What does it take to hold a surface that is greasy in some places and acidic in others? That is the problem posed by this SLAP domain-containing protein from Ornithinibacillus. The site combines a strand edge, where nonpolar side chains sit close to glutamates, with neighbouring loops. A binder has to cover the first and answer the charge of the second.

The binder is a nanobody, a single antibody domain that reaches its target mainly through three loops, CDR1, CDR2 and CDR3. Its residues are numbered sequentially along the chain shown. Structures and binding outcomes alike are computed here; nothing has been measured.

Target sequence: MQQLQFESAWDKTIANDDREHIIQVFNKNMDLYHQSQGISFTSLRYAKNHKDDLLVIAIVHNTTNEPFIFKDQMVSYTVNHELIGEYSFSISVDHLPPKTSMPWTFIYPKGTYSLEVNKLGVLKLED

Starting binder sequence: DVQLQASGGGSVQAGGSLRLSCVASQNLLTFRSMGWYRQVPGSQRERVALIVGEHIHYAGSVEGRFTISRDNAKNSIYLQMNNLKPEDSAVYYCRARRNEIYWGQGTQVTVSS

This is the structural model for those sequences.
Amino acid sequence: MQQLQFESAWDKTIANDDREHIIQVFNKNMDLYHQSQGISFTSLRYAKNHKDDLLVIAIVHNTTNEPFIFKDQMVSYTVNHELIGEYSFSISVDHLPPKTSMPWTFIYPKGTYSLEVNKLGVLKLED
Amino acid sequence: DVQLQASGGGSVQAGGSLRLSCVASQNLLTFRSMGWYRQVPGSQRERVALIVGEHIHYAGSVEGRFTISRDNAKNSIYLQMNNLKPEDSAVYYCRARRNEIYWGQGTQVTVSS
């Protein structure tokens, strides 16, 4: 059965309302985790910071029976099938355990994404 | 429509250097990212170096030895490969991305001990 885990820094700092929302989204999609095997994402929201970086907040899912080392992984972000950005990411955990979902913020630095982002998009792990 | 022509491969002894070139048929500024991948038979292509906007990322195995650069006036990107090792032997592919990914035809690099 898929489990939801929070990375320790996330766990210490997340507001209760945000935690409850993430739990609700995770539980609502429970049926979907059995239908595929791999690394996938559920986008929650996006924002821009003061440096004009694009922050994409999402839940990362490992629906496999094997741990996944999320290091130097290319992740694309698309809206309406149009590429907004792609960048290399590492999640600051040793691994994403089997059958485990984890919230994470993917930060696309200024200059690496389209300036016309106005809708929540889709994250995808690129080979 | 988009054509990438890679060149500069060859055979070299360990410790040697090579410079790869890739000429695009379109303006480099129209691409979201561009860079170099490599592949040995039986393995997946792996990223060697990638330019995304003004950010450059290198694979850990080549950092400090390889340098990617671009010349927008010549619609070209380059990979300077120094202190080459036998494990750097591969077919090297130029890659550019807009919405779609475009690949050049590979250029073989062979490093002998």

In the starting model, the binder's Arg95 and Arg97, both in CDR3, form salt bridges with the target's Glu86, and Arg97 also reaches Glu126. Ser33 in CDR1 hydrogen-bonds to Glu86. Arg32 and Asn99 hold Leu83, while CDR2 covers Met74, Tyr87, Ser88, Pro109 and Thr112. This is the first template, and each mutant is compared with the best design so far.

## S33K with R95H

What happens if Ser33 becomes lysine and Arg95, in CDR3, becomes histidine? The mutant is a poorer predicted binder, and the template stays. Before the changes, Ser33 hydrogen-bonds to Glu86 and Arg95 forms a salt bridge with it. Afterwards the model is too uncertain to show what replaces them. Histidine is often uncharged near neutral pH, so a weaker answer to Glu86 may contribute, though the pair cannot be separated.

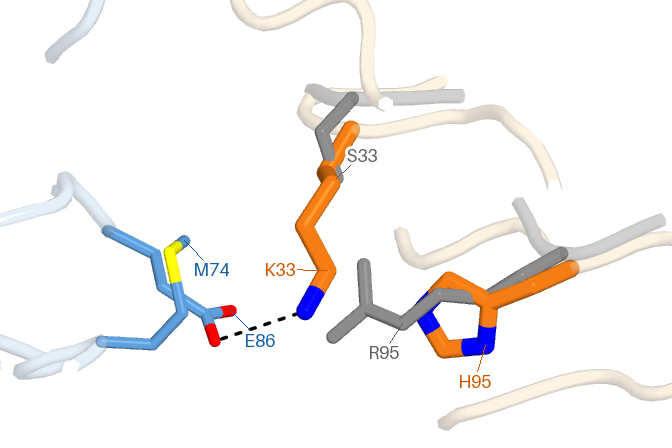
S33K and R95H beside target residues Met74 and Glu86, with the old side chains gray, the new ones orange and the target's blue. In every panel, a dashed line is a polar contact in that particular model; the text counts only contacts that most of the models share.

## R97F with N99F

Can two phenylalanines in CDR3 replace Arg97 and Asn99? Together they are predicted to be harmful, and the template is kept. Arg97 gives up its salt bridges with Glu86 and Glu126; Phe97 rests on Leu83 and Ile84 instead. Asn99 had bonded to the backbone of His81 and Leu83, whereas Phe99 only grazes Ser114. The whole pose shifts, moving Arg32 from Leu83 to Gly111 and Thr112. An uncharged ring cannot pair with glutamate, which probably costs something here.

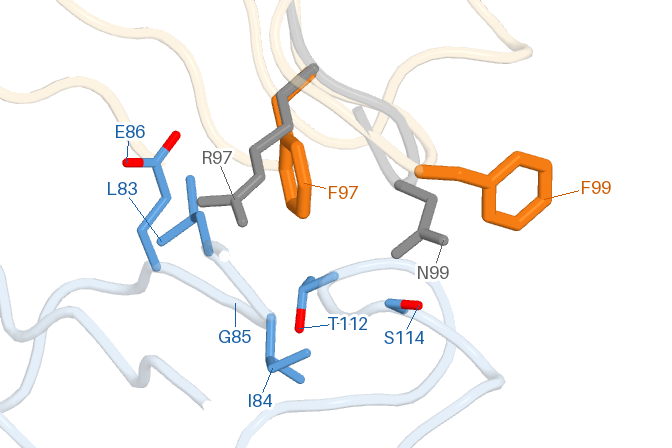
R97F and N99F near target residues Leu83, Glu86 and Ser114, with the old binder laid onto the new pose.

## S33F with N99D

How does the template respond to phenylalanine at CDR1 position 33 and aspartate at CDR3 position 99? It scores far below where it was, so neither change is kept. Ser33's hydrogen bond to Glu86 and Asn99's hold on His81, Glu82 and Leu83 are the contacts at stake, and the new ones cannot be read reliably. Aspartate brings a negative charge close to Glu82, so repulsion is a plausible part of the loss.

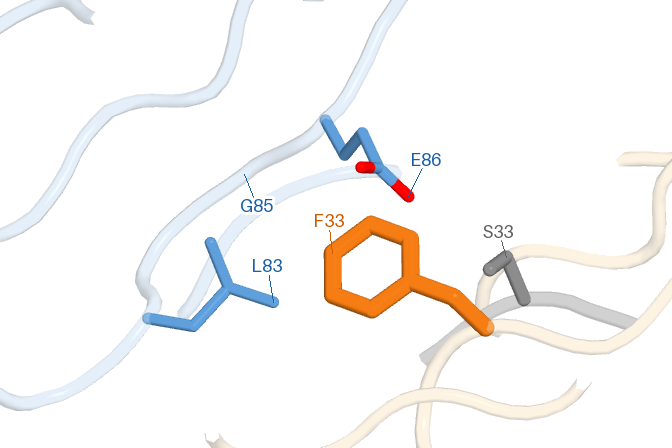
S33F near target residues Leu83, Gly85 and Glu86.

## H55N with R97H

What if His55, in CDR2, becomes asparagine while Arg97 becomes histidine? The mutant is a much poorer predicted binder, and the template stands. His55 had lain against Tyr87, Pro109 and Thr112, and Arg97 had bridged Glu86 and Glu126. No dependable new contacts emerge. Histidine is a less certain carrier of positive charge than arginine, which may weaken the answer to the two glutamates, but H55N could matter too.

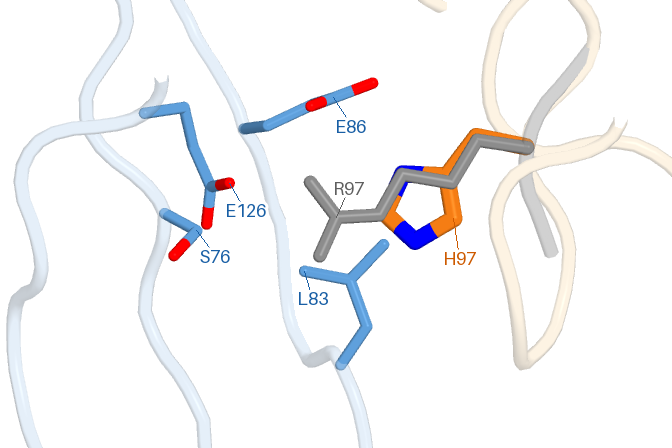
R97H near target residues Leu83, Glu86 and Glu126, laid onto the earlier design's pose.

## R32I with N99T

Suppose Arg32, in CDR1, becomes isoleucine and Asn99 becomes threonine. Is that a gain or a loss? The mutant scores above the template, and both changes are carried forward. Ile32 still covers Leu83 but loses Arg32's hydrogen bond to its backbone. Thr99 keeps a side-chain bond to the Leu83 backbone while losing the one to His81. Ser33 now also lies against Glu86. Isoleucine and leucine are both nonpolar, a reasonable match, yet the contacts do not fully explain the gain or divide it between the changes.

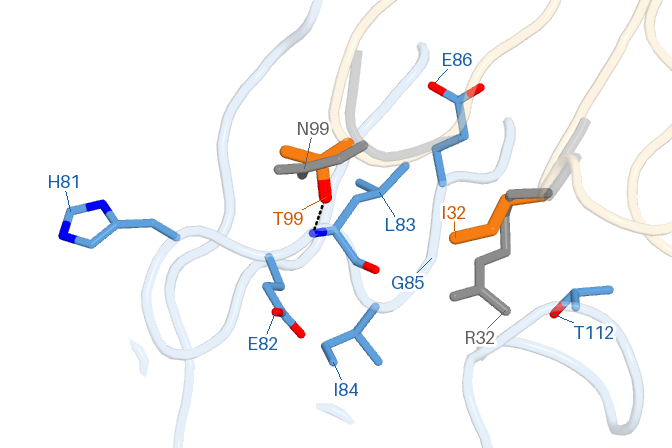
R32I and N99T near target residues Glu82, Leu83 and Glu86.

## R97V

With Ile32 and Thr99 in the template, can Arg97 become valine? This single change is predicted to be very harmful, and arginine stays. Arg97 touches Leu83 and forms salt bridges with Glu86 and Glu126; valine's contacts are not confidently modelled. Valine is nonpolar and has no charge to offer the glutamates, which is the likeliest reason for the fall.

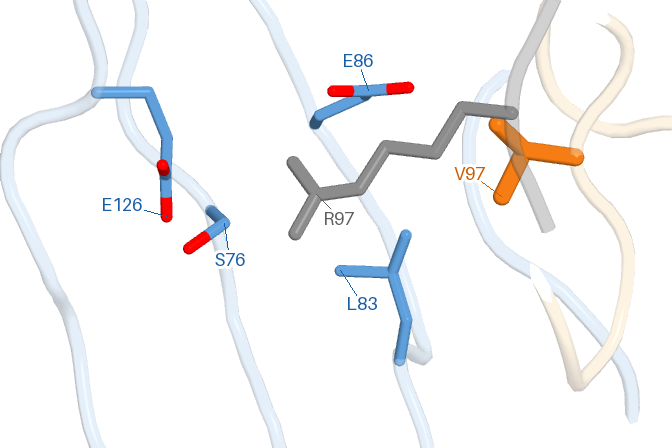
R97V near target residues Leu83, Glu86 and Glu126.

## M34V, E54D and H55Y

What do three changes do together: Met34 to valine in CDR1, and Glu54 to aspartate and His55 to tyrosine in CDR2? The trio is predicted to be helpful and joins the template. Positions 34 and 54 have no steady contact with the target before or after. Tyr55 loses His55's hydrogen bond to Tyr87 but still covers Tyr87, Pro109 and Thr112, while Thr99 gains contact with Glu82. Tyrosine's larger aromatic side chain may suit this patch, though the other two changes could share the credit.

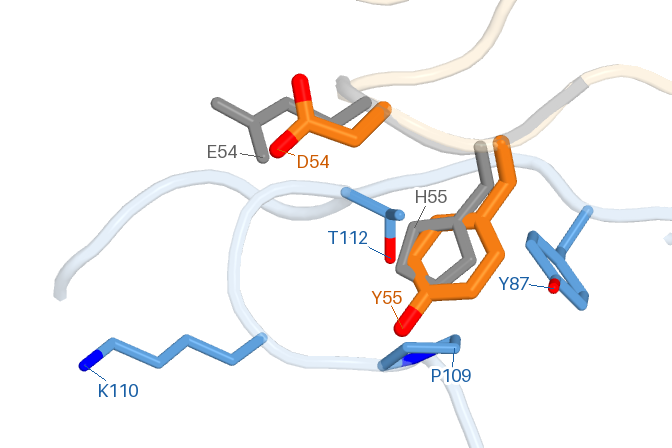
H55Y and E54D near target residues Tyr87, Pro109 and Thr112.

## L50F, G53L and Y55G

Could CDR2 make its contacts elsewhere, with phenylalanine at 50, leucine at 53 and glycine at 55? The mutant scores far below the template, which is unchanged. Phe50 stays on Met74, and Leu53 gains Gly111, Thr112 and Tyr113. Asp54 adds a backbone-to-backbone hydrogen bond with Gly111. But Gly55 loses Tyr87 and Pro109 and scarcely meets Thr112, while Ile32, His57 and Thr99 each drop a contact. Glycine has no side chain to cover what Tyr55 covered, a probable cost that the new contacts do not offset.

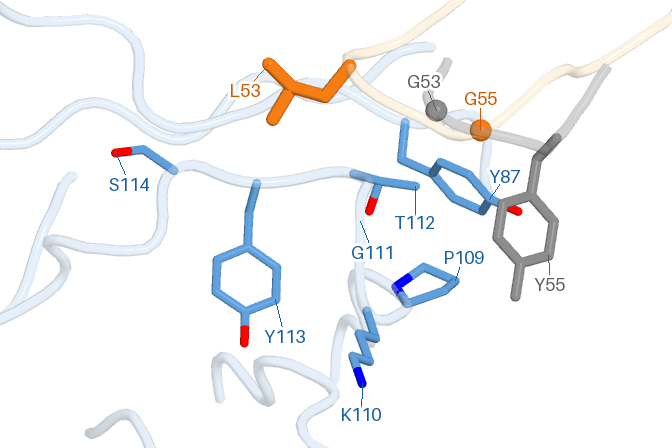
Y55G and G53L near target residues Tyr87, Pro109, Gly111 and Thr112.

## L50F

And what does L50F do by itself in CDR2? It appears harmless: the score is about level, and the template keeps leucine. Leu50 touches Met74; Phe50 does too and adds Ser88. Both side chains are nonpolar, so either may satisfy the methionine.

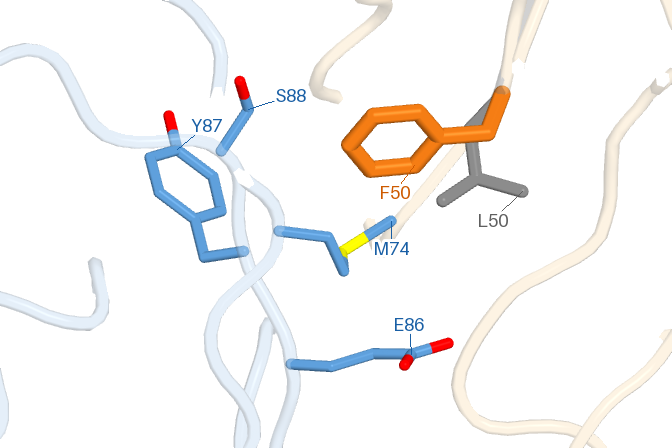
L50F near target residues Met74, Tyr87 and Ser88.

## I32W, L50R and R97N

What if Ile32 becomes tryptophan, Leu50 arginine and Arg97 asparagine? The result is a far poorer predicted binder, and all three changes are dropped. At risk are Ile32's contacts with Leu83 and Gly85, Leu50's with Met74, and Arg97's salt bridges with Glu86 and Glu126. The new arrangement is unclear. Asparagine is uncharged, so the lost pairing at 97 is a likely contributor, but three changes at once leave the blame shared.

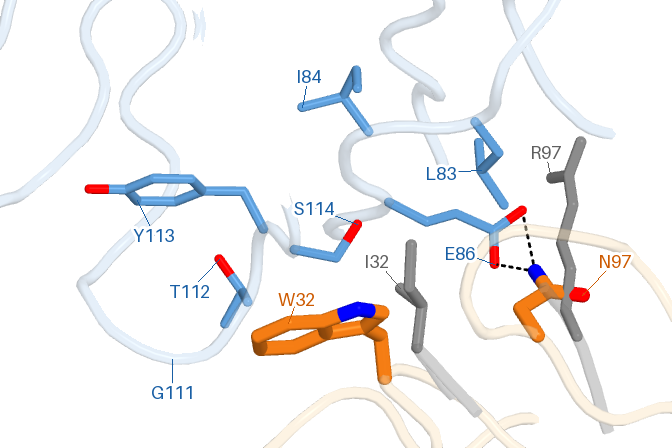
I32W and R97N near target residues Leu83, Glu86 and Thr112.

## H57L

Does His57, at the CDR2 edge of the interface, do better as leucine? This lone change gives a better predicted binder, and Leu57 enters the template. His57 touches Tyr87 and Ser88; Leu57 keeps both and adds Met74. Ser33 loses its packing against Glu86. A nonpolar side chain beside methionine is a sensible match and may account for the gain.

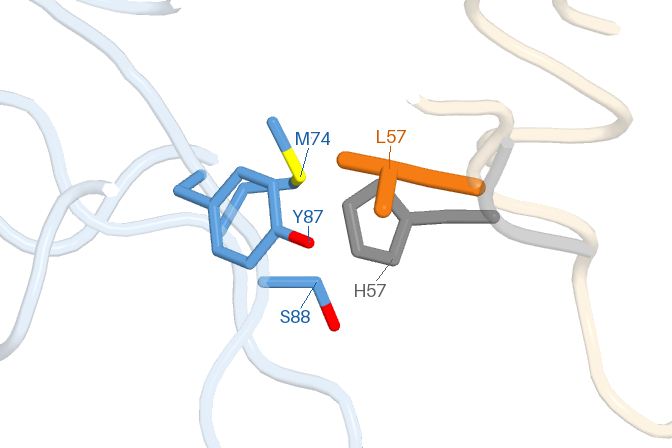
H57L near target residues Met74, Tyr87 and Ser88.

## I32A with S33G

How much side chain does CDR1 need, if Ile32 shrinks to alanine and Ser33 to glycine? The pair is predicted to be severely harmful, so the template holds. Ile32 covers Leu83 and Ser33 hydrogen-bonds to Glu86; the mutant's own contacts are not settled. Both replacements are smaller, and glycine has no side chain with which to make that bond. Either loss could matter.

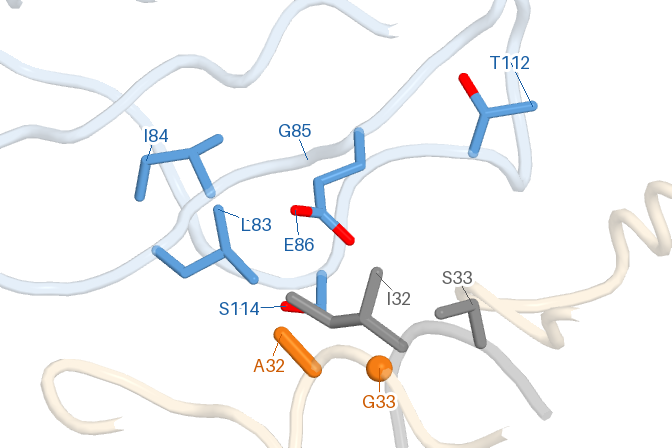
I32A and S33G near target residues Leu83 and Glu86.

## S33G with R95K

If glycine at 33 is paired with lysine at 95, is keeping the positive charge in CDR3 enough? The mutant falls far below the template, which remains as it was. Lys95 does retain the salt bridge with Glu86, but Gly33 has no steady contact with the target. The missing serine side chain may be the larger cost, although a subtler penalty from lysine cannot be excluded.

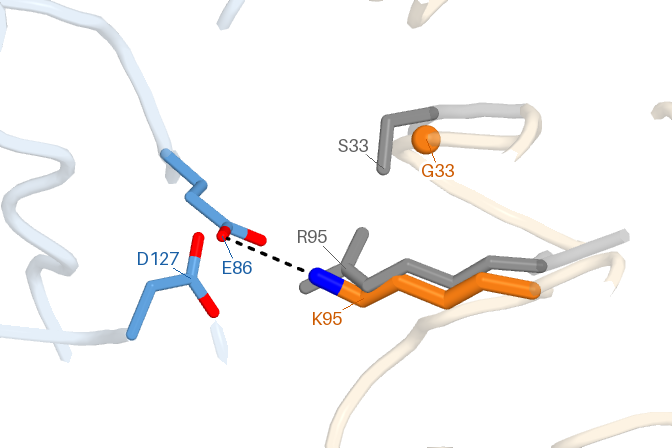
R95K and S33G near target residues Glu86 and Asp127.

## R95N

What if Arg95 alone becomes asparagine? The prediction drops sharply, and arginine stays. Arg95 forms a salt bridge with Glu86, while no reliable contact can be assigned to Asn95. Asparagine is polar but uncharged, so it cannot replace that pairing, a simple and likely explanation.

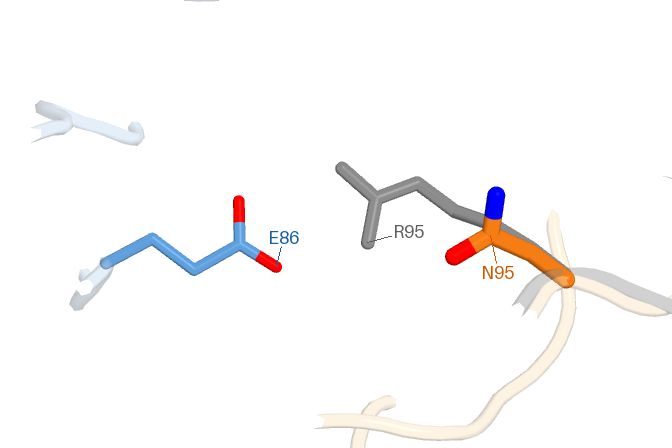
R95N near target residue Glu86, laid onto the earlier design's pose.

## R97F, R98D and T99Q

Can three neighbours in CDR3 change together, Arg97 to phenylalanine, Arg98 to aspartate and Thr99 to glutamine? The mutant is a much poorer predicted binder, and none of them is kept. Arg97 holds Glu86 and Glu126, Arg98 has only a marginal contact with Leu83, and Thr99 meets Glu82 and the Leu83 backbone. What follows is not clearly resolved. Two positive charges go and a negative one arrives, which looks unfavourable near glutamates.

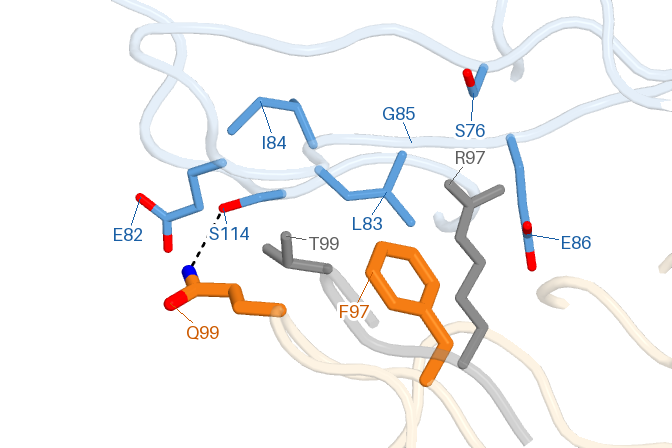
R97F and T99Q near target residues Glu82, Leu83 and Glu86.

## I32K

Can position 32 in CDR1 carry a lysine? The change is predicted to be harmless, with no real difference in score, so the template keeps isoleucine. Ile32 covers Leu83. Lys32 does as well, touches Ile84 and adds a side-chain hydrogen bond to the Leu83 backbone. Lysine's long carbon chain may stand in for isoleucine's nonpolar surface.

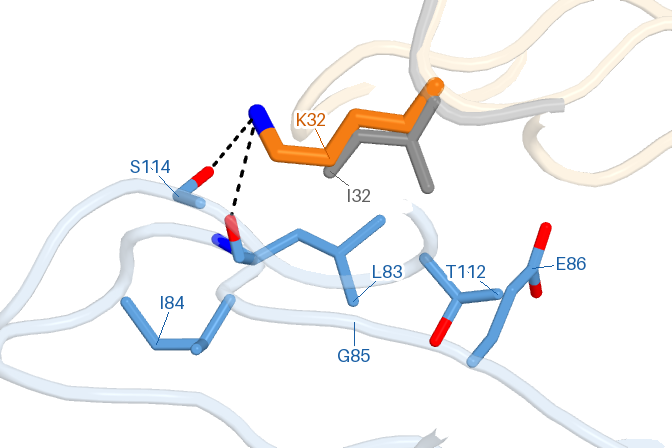
I32K near target residues Leu83, Ile84 and Gly85.

## S33Q with R98H

Would glutamine serve at 33, with histidine at 98? The pair scores far below the template and is set aside. Ser33 bonds to Glu86, and Arg98 makes only slight contact with Leu83; neither replacement has a trustworthy modelled contact. Glutamine is also polar, so lost polarity is a poor explanation. Its greater size may be a problem, but the contacts cannot settle it.

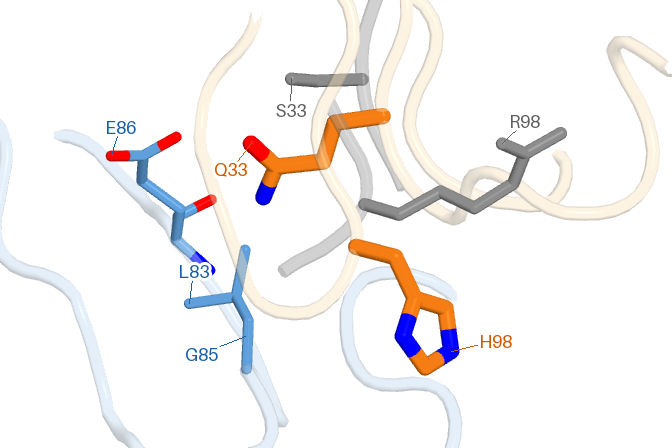
S33Q and R98H near target residues Leu83, Gly85 and Glu86.

## I32V, Y55F and T99S

What do three small trims do: Ile32 to valine, Tyr55 to phenylalanine and Thr99 to serine? Together they make a poorer predicted binder, and the template is retained. Val32 still covers Leu83, Phe55 still covers Tyr87, Pro109 and Thr112, and Ser99 still bonds to the Leu83 backbone. Only Thr99's packing against Glu82 disappears. Each side chain is slightly smaller, so small losses may add up, but no single change can be blamed.

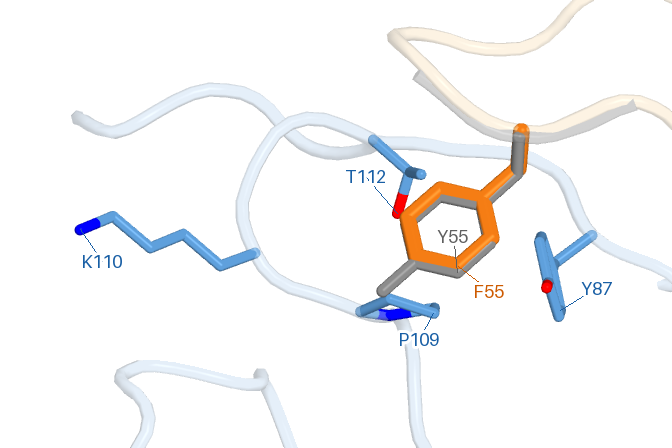
Y55F near target residues Tyr87, Pro109 and Thr112.

## S33D with G53N

Finally for CDR1 and CDR2, what of aspartate at 33 with asparagine at 53? The mutant is predicted to be far worse, and the template survives intact. Ser33 hydrogen-bonds to Glu86, and Gly53 only brushes Gly111; the replacement contacts are undetermined. Aspartate would set a negative charge near Glu86, so repulsion is a fair inference, with G53N's share unknown.

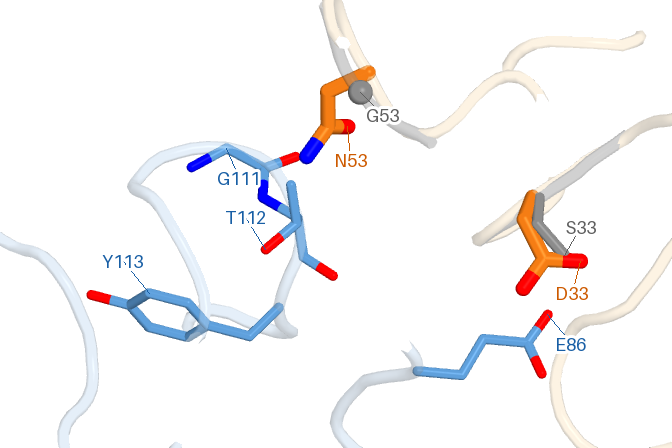
S33D and G53N near target residues Glu86, Gly111 and Thr112, laid onto the earlier design's pose.

## What this target wants from a binder

The best design overall is the template that took in H57L. It carries R32I, M34V, E54D, H55Y, H57L and N99T, and scores far above the starting binder.

Best design sequence: DVQLQASGGGSVQAGGSLRLSCVASQNLLTFISVGWYRQVPGSQRERVALIVGDYILYAGSVEGRFTISRDNAKNSIYLQMNNLKPEDSAVYYCRARRTEIYWGQGTQVTVSS

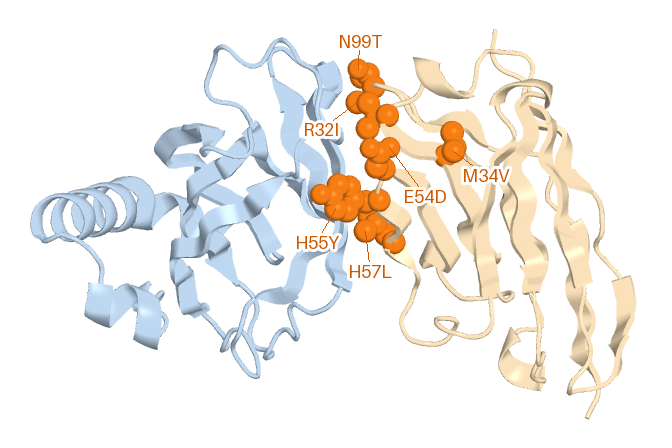
The whole complex, with the target pale blue, the binder pale orange and the side chains that differ from the start as orange spheres.

So what do the predictions favor? First, positive charge facing the glutamates. Arg95 meets Glu86, and Arg97 meets Glu86 and Glu126; R95N and R97V, each tested alone, are both strongly harmful. Lysine at 95 keeps the salt bridge in the model, but is tried only alongside S33G, in a mutant that fails.

Second, a small hydroxyl side chain at 33, bonded to Glu86. Lysine, phenylalanine, glycine, glutamine and aspartate all appear in losing mutants, though never alone.

Third, nonpolar cover over Met74 and Leu83. Leucine at 57 helps by itself, and leucine or phenylalanine serves at 50. Position 32 accepts isoleucine or lysine about equally, so it needs reach over Leu83 more than strict greasiness.

Fourth, a broad aromatic at 55 over Tyr87, Pro109 and Thr112, and threonine at 99 for Glu82 and the Leu83 backbone. Both arrive in company, so their separate worth is less certain.

What should be avoided? Above all, removing the charge at 95 or 97. More tentatively, the predictions disfavor adding acids at 33, 98 or 99, or stripping position 55 to glycine, since those changes are only seen in groups.